Student: Which surface of the target does this minibinder cover?

Tutor: The target is a UspA domain-containing protein, and the binder lies along an exposed strand edge and the helices and loops beside it. Every structure and binding outcome here is computed rather than measured.

Student: The target sequence is: MGSPPEEHGPIVVGVDGSESSKEALRWAVRQAELTGSAVHAVIAWEYPPLYGSIGWLDAPQELGGDMKAWAGQALDGAIREVVKAGEASRVKATVAYGTASAVLLDAARGASLLVVGSRGHGGFTGVLLGSVSQHCTQYAPCPVVVVRGTDR

The starting binder is: MKNNLVREGIKPIPGADEDKFDKGIFALIFEAEGKKVTALAYPSDSGKRLIVDVEVDGEFWRFIFRLEGVSLFDIIREIYEAIAQ

Backbone model:
Amino acid sequence: MGSPPEEHGPIVVGVDGSESSKEALRWAVRQAELTGSAVHAVIAWEYPPLYGSIGWLDAPQELGGDMKAWAGQALDGAIREVVKAGEASRVKATVAYGTASAVLLDAARGASLLVVGSRGHGGFTGVLLGSVSQHCTQYAPCPVVVVRGTDR
Amino acid sequence: MKNNLVREGIKPIPGADEDKFDKGIFALIFEAEGKKVTALAYPSDSGKRLIVDVEVDGEFWRFIFRLEGVSLFDIIREIYEAIAQ
Repeated sequence: MGSPPEEHGPIVVGVDGSESSKEALRWAVRQAELTGSAVHAVIAWEYPPLYGSIGWLDAPQELGGDMKAWAGQALDGAIREVVKAGEASRVKATVAYGTASAVLLDAARGASLLVVGSRGHGGFTGVLLGSVSQHCTQYAPCPVVVVRGTDR
Repeated sequence: MKNNLVREGIKPIPGADEDKFDKGIFALIFEAEGKKVTALAYPSDSGKRLIVDVEVDGEFWRFIFRLEGVSLFDIIREIYEAIAQ
């Protein structure tokens, strides 16, 4: 017979610097305290695809380095804001190249839980779930938690 | 010990849609027995309980946990066991 999802793998949380992703990180750390799990905080970066043809000879390396650095700063900032010093060893930070959905789903392999915010950095669709969260709920190989990002 | 679990199945639970998400702490989505489970968790008015409203195959359930110390996996287990009955 089927059994409940495994509870022993790491908790993966997607971070993009938005308030909802910071709430997701906060939730994930609190949950990890209850279960003794590690937390893998993951941020994705990619080249802006809209302007590639003219700038692509100059842009890929320098722009990629800037985008990666921005992503790393955003992730470090979110961790500093959200994670108390006594819990910092529980959190592993990862900056990965790719679409947010692909990066998160790849990180979720072997995870006990995938945690995402309800809205992403660019999610202005007016629906409860952003496109990344919706894609993760459809395809993740583990349970998905969507955390509300409102600070009010 | 989780002695304060209360299940309310069969009929729709008022506000178990996106309006409850505005009050909610989180939504939980997973698969059990080939069925998609969608749940919304939010605190009771007193703040002492966690209410988890669940939809599976058009049926609705309400689980109530003591907020103190309940983990997500405790919630998943209780939902799974209810569905597997």

Binder L28, in the second strand, only grazes target P143, V144 and V145. Relative to the start, is L28M predicted to bind more tightly or more loosely?

Tutor: Far more loosely, with no reliable placement on the target. Such light contacts do not explain the loss, though leucine may help support the binder's own fold.

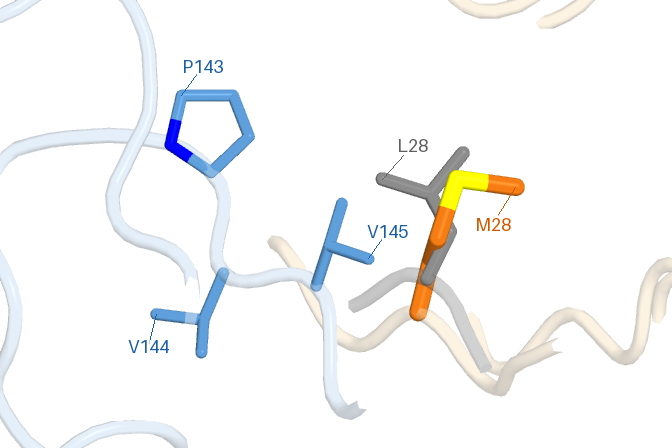
L28M near target P143, V144 and V145, with the old side chain gray, the new one orange and target residues blue. Here and below, any dashes link polar atoms that lie close in one sampled model; a bond that most other predictions lack is treated as absent in the text.

Student: Binder F73, in the second helix, rests against target E7, T35 and S112. Is F73R expected to keep, gain or lose binding?

Tutor: Likely to lose a great deal. No convincing complex forms, perhaps because flexible, charged arginine cannot pack like a flat, nonpolar ring.

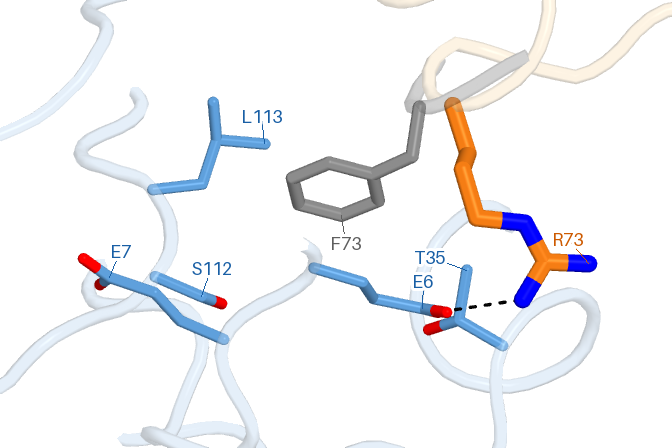
F73R beside target E7, T35 and S112.

Student: Binder F30, in the second strand, lies against target P143. How does F30H alter the interaction?

Tutor: The predicted interaction is greatly diminished, and the binder's position becomes uncertain. Aromatic rings stack well against proline, and histidine may be too small and polar here.

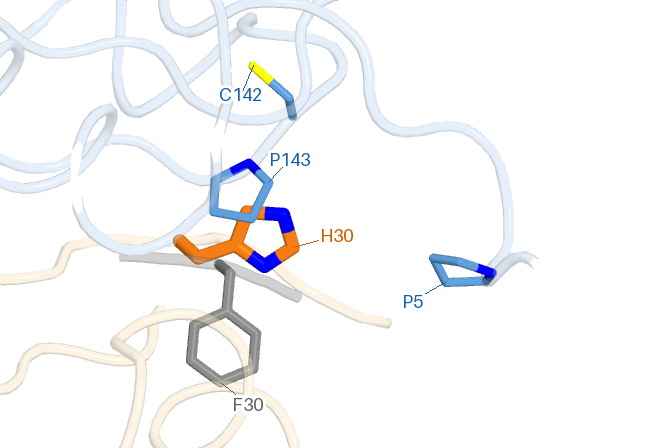
F30H with target P5, C142 and P143.

Student: Does binding survive F73A, which removes the ring touching target E7, T35 and S112?

Tutor: No, it weakens sharply in the prediction, leaving no clear docking arrangement. A methyl group probably cannot fill the ring's space.

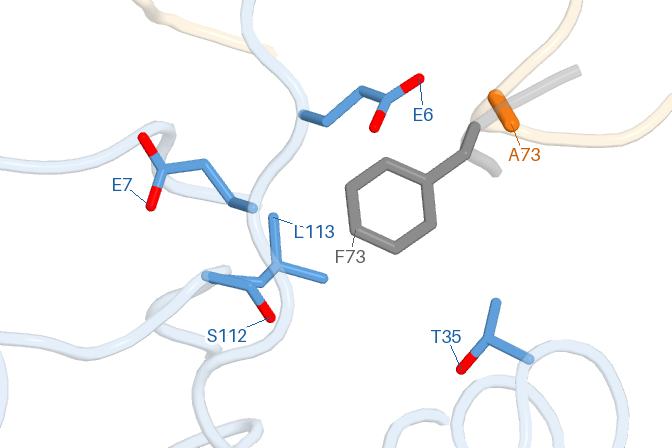
F73A near target E7, T35 and S112.

Student: F73E+D74S changes that same ring and its helix neighbor, which has no lasting target contact. Is this mutant tighter or looser than the running best?

Tutor: It is predicted to be far looser, without a dependable pose, so the start remains the running best. Glutamate could lose packing and repel target E7, but the two edits' effects cannot be separated.

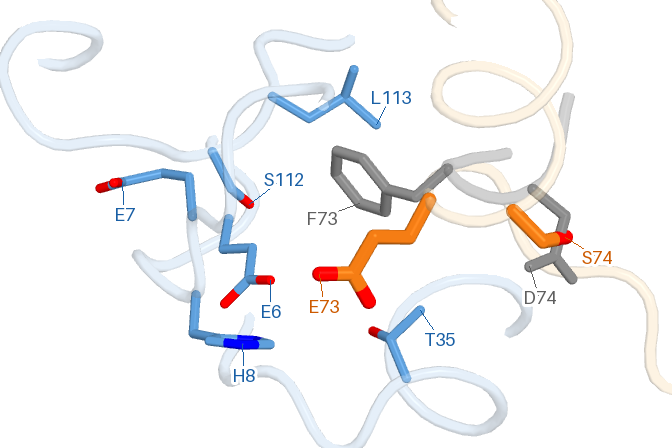
F73E+D74S with target E7, H8, T35 and S112.

Student: Binder F26, in the second strand, contacts target W27 and V145. Should I expect F26Y to keep, gain or lose binding?

Tutor: It is predicted to gain a great deal, and becomes the running best. Y26 keeps both contacts and reaches target V147, while binder I25 gains a backbone hydrogen bond with target R148. Tyrosine preserves the ring, and its hydroxyl may settle the strand into a position that extends the pairing.

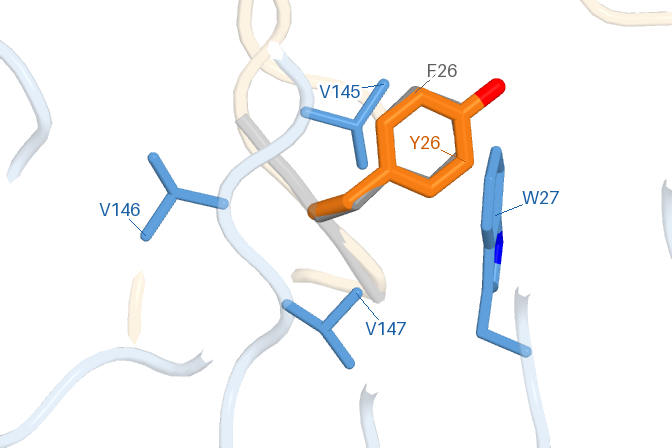
F26Y against target W27, V145 and V147.

Student: With F26Y carried forward, consider binder A27, whose backbone hydrogen-bonds to that of target V146. What does A27E do to the interaction?

Tutor: The modelled interaction is much diminished, with no trustworthy pose. Glutamate offers the same backbone groups, so its bulk or charge probably keeps the strands apart.

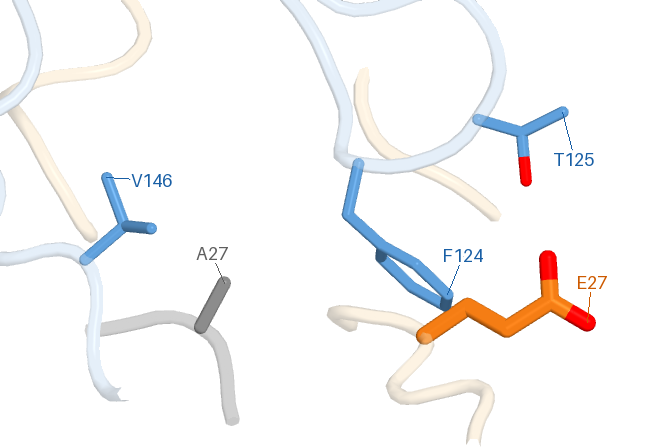
A27E overlaid on the earlier pose, near target F124, T125 and V146.

Student: Binder I13 sits in a loop with no regular target contact. Does binding survive I13V intact?

Tutor: Yes, predicted binding is about the same. V13 also stays out of the interface, which may be why trimming it matters little. Binder Y80 picks up a contact with target G2, but the edit is not kept.

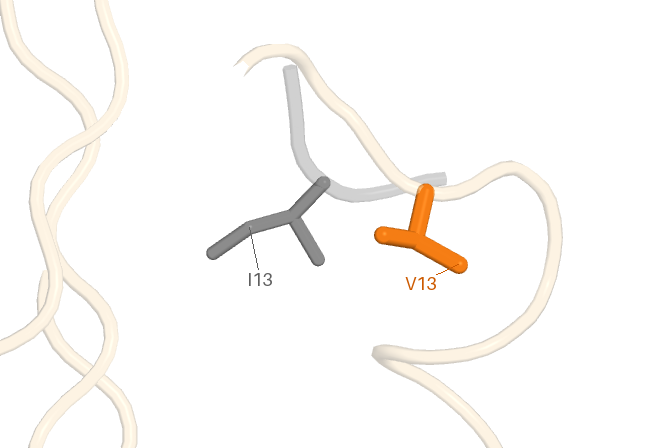
I13V with the old binder overlaid on the new pose and no target residue close enough to draw.

Student: F73L puts leucine where the ring meets target E7, T35 and S112. Tighter or looser than the running best?

Tutor: Far looser by prediction, with no settled binding mode. Leucine is nonpolar too, so together with the other replacements this suggests that the site needs the ring's size and shape.

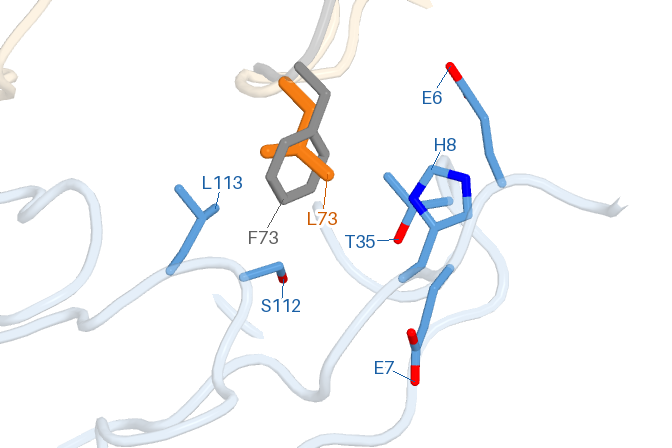
F73L beside target E7, T35, S112 and L113.

Student: Binder F21, in the first helix, touches target S118 and R148. Binder L72, in the second, meets target W27, L113 and V145, and its backbone hydrogen-bonds to target Q31. Is F21S+L72N expected to keep, gain or lose binding?

Tutor: Likely to lose heavily. The binder shifts, S21 makes no steady contact, and N72 retains only target W27. The salt bridge from binder R77 to target E7 also disappears. Both edits trade nonpolar packing for polar groups, so either could be responsible.

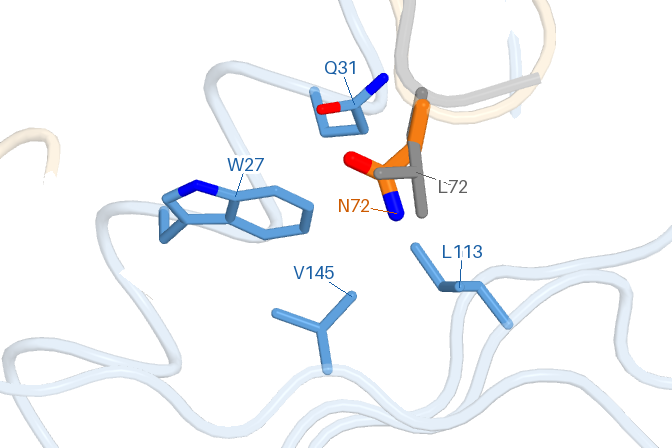
L72N among target W27, Q31, L113 and V145.

Student: Binder D22, in the first helix, forms a salt bridge with target R148. How does D22Y change the interaction?

Tutor: The computed interaction is greatly diminished. Y22 finds no stable partner, and binder F21 loses its contact with target R148. The negative charge probably helps hold that arginine against the helix.

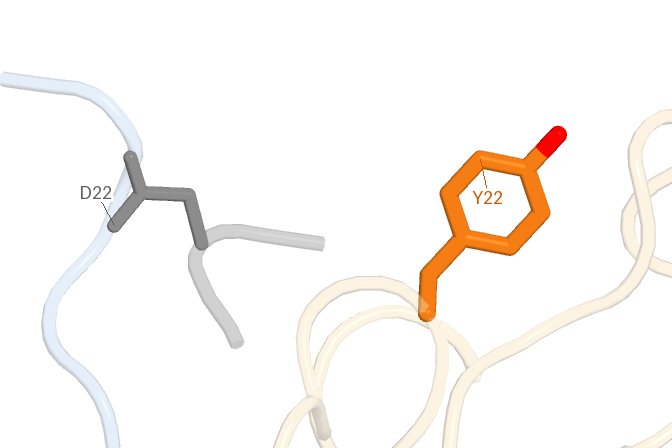
D22Y with the old binder superposed on the new pose and no target residue within drawing range.

Student: Binder D17 is a loop residue without a persistent target contact. Does binding come through D17Y intact?

Tutor: No, it is predicted to weaken. Y17 makes no steady contact either, although binder Y80 gains one with target G2. The contacts do not explain this loss.

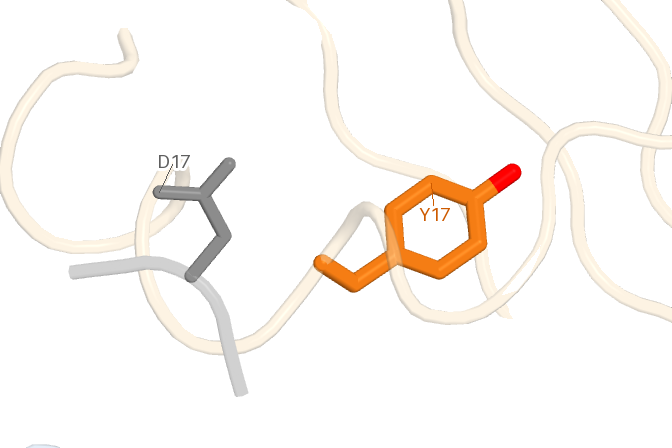
D17Y with the old binder laid over the new pose and no target residue near enough to show.

Student: Binder I25 and A27 pair, backbone to backbone, with target R148 and V146 respectively. Is I25Y+A27N tighter or looser than the running best?

Tutor: Much looser in the prediction, and the binder cannot be placed with confidence. Larger side chains may crowd the paired strands. That would fit A27E, though neither edit is isolated here.

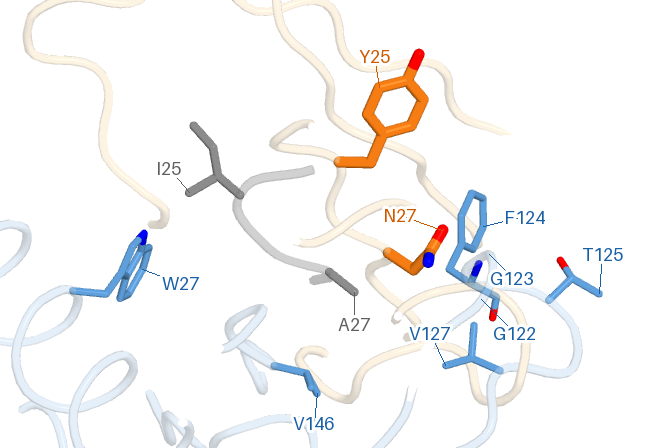
I25Y+A27N overlaid on the earlier pose, near target W27, F124, T125 and V146.

Student: Binder I29 touches target T137 and pairs with the backbone of target V144, while binder D17 has no steady partner. Would D17P+I29E keep, gain or lose binding?

Tutor: It is expected to lose a great deal, and no reliable complex emerges. Burying a charge beside the target strand could be costly, but proline might also distort the binder's loop.

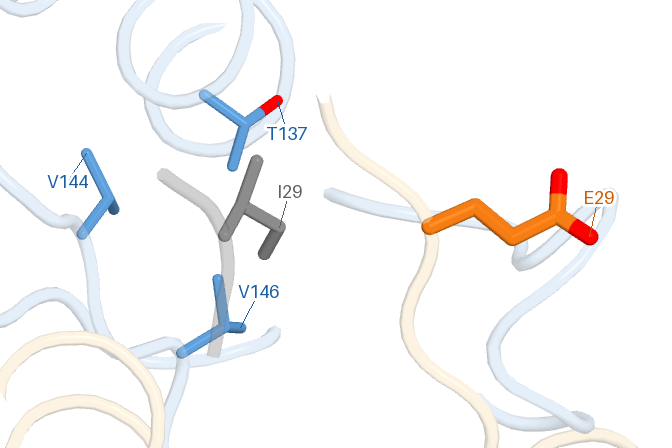
I29E overlaid on the earlier pose, beside target T137, V144 and V146.

Student: F21Y+I29F changes the ring touching target S118 and R148, plus that same strand residue against target T137. How does it alter the interaction?

Tutor: The predicted interaction is enhanced, and both edits join F26Y in the running best. Y21 lies against target G123, F124 and G126, and its backbone bonds to target R148. F29 keeps the old contacts and adds target T125, L129 and V146. Binder G24 gains a backbone bond to target R148, and binder Y80 touches target G2. Broader packing plausibly helps, but neither edit can be credited alone.

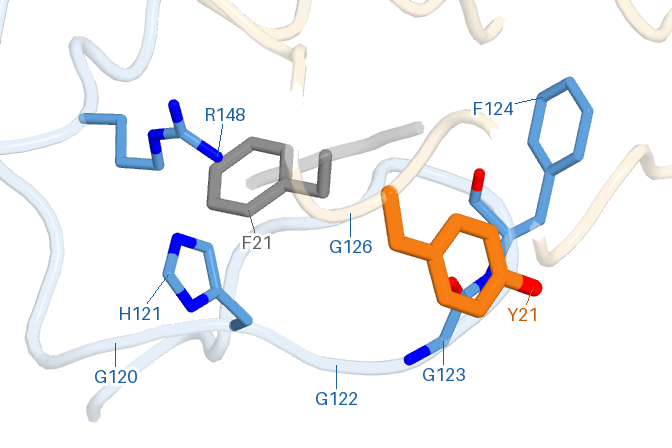
F21Y near target G123, F124, G126 and R148.

Student: Binder L72 now nestles among target W27, Q31, L113 and V145, with its backbone bonded to Q31. Does binding survive L72I intact?

Tutor: Yes, and it is predicted to improve, so L72I is carried forward. I72 keeps the same partners, while binder F73 gains target I11 and binder Y80 loses a hydrogen bond to the backbone of target G2. Isoleucine branches closer to the backbone, which may seat the helix more snugly.

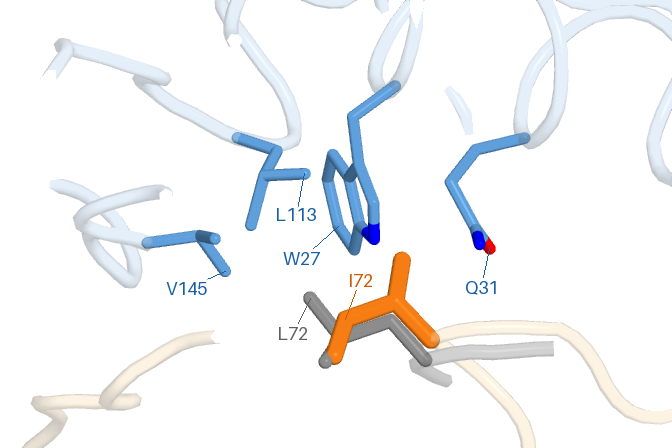
L72I among target W27, Q31, L113 and V145.

Student: Which design ranks best overall?

Tutor: The one carrying F21Y+Y26's parent edit F26Y, together with I29F+L72I. It is predicted to bind far better than the start, with a confidently modelled interface. Some earlier packing is not retained: binder Y21 keeps only its backbone bond to target R148, and binder F29 no longer steadily touches target T125 or L129.

Its sequence is: MKNNLVREGIKPIPGADEDKYDKGIYALFFEAEGKKVTALAYPSDSGKRLIVDVEVDGEFWRFIFRLEGVSIFDIIREIYEAIAQ

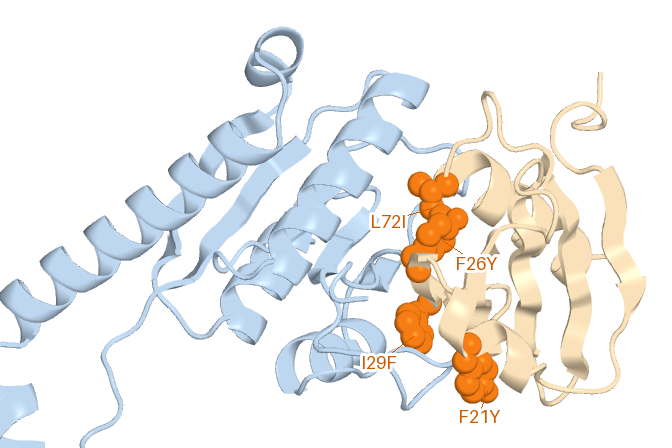
The whole final complex, with the target pale blue, the binder pale orange and side chains that differ from the start as orange spheres.

Student: So what does this target want from a binder?

Tutor: The predictions favor a strand that extends the target's sheet, with binder positions 25, 27 and 29 pairing to the backbone of target R148, V146 and V144. Along that strand they favor tyrosine at 26 against target W27, V145 and V147, small alanine at 27, leucine at 28, and phenylalanine at 30 against target P143. Phenylalanine at 29 and tyrosine at 21 are favored as a pair.

In the binder's helices, they favor aspartate at 22 near target R148, a branched nonpolar residue at 72, preferably isoleucine, and phenylalanine at 73 against target I11, T35, S112 and L113.

They argue against polar or charged replacements at the nonpolar contacts, and against extra bulk at 27, although some of that evidence comes from paired edits. Nonpolar character alone is not enough either: methionine at 28 and leucine at 73 both fare badly in the predictions, so shape appears to matter too.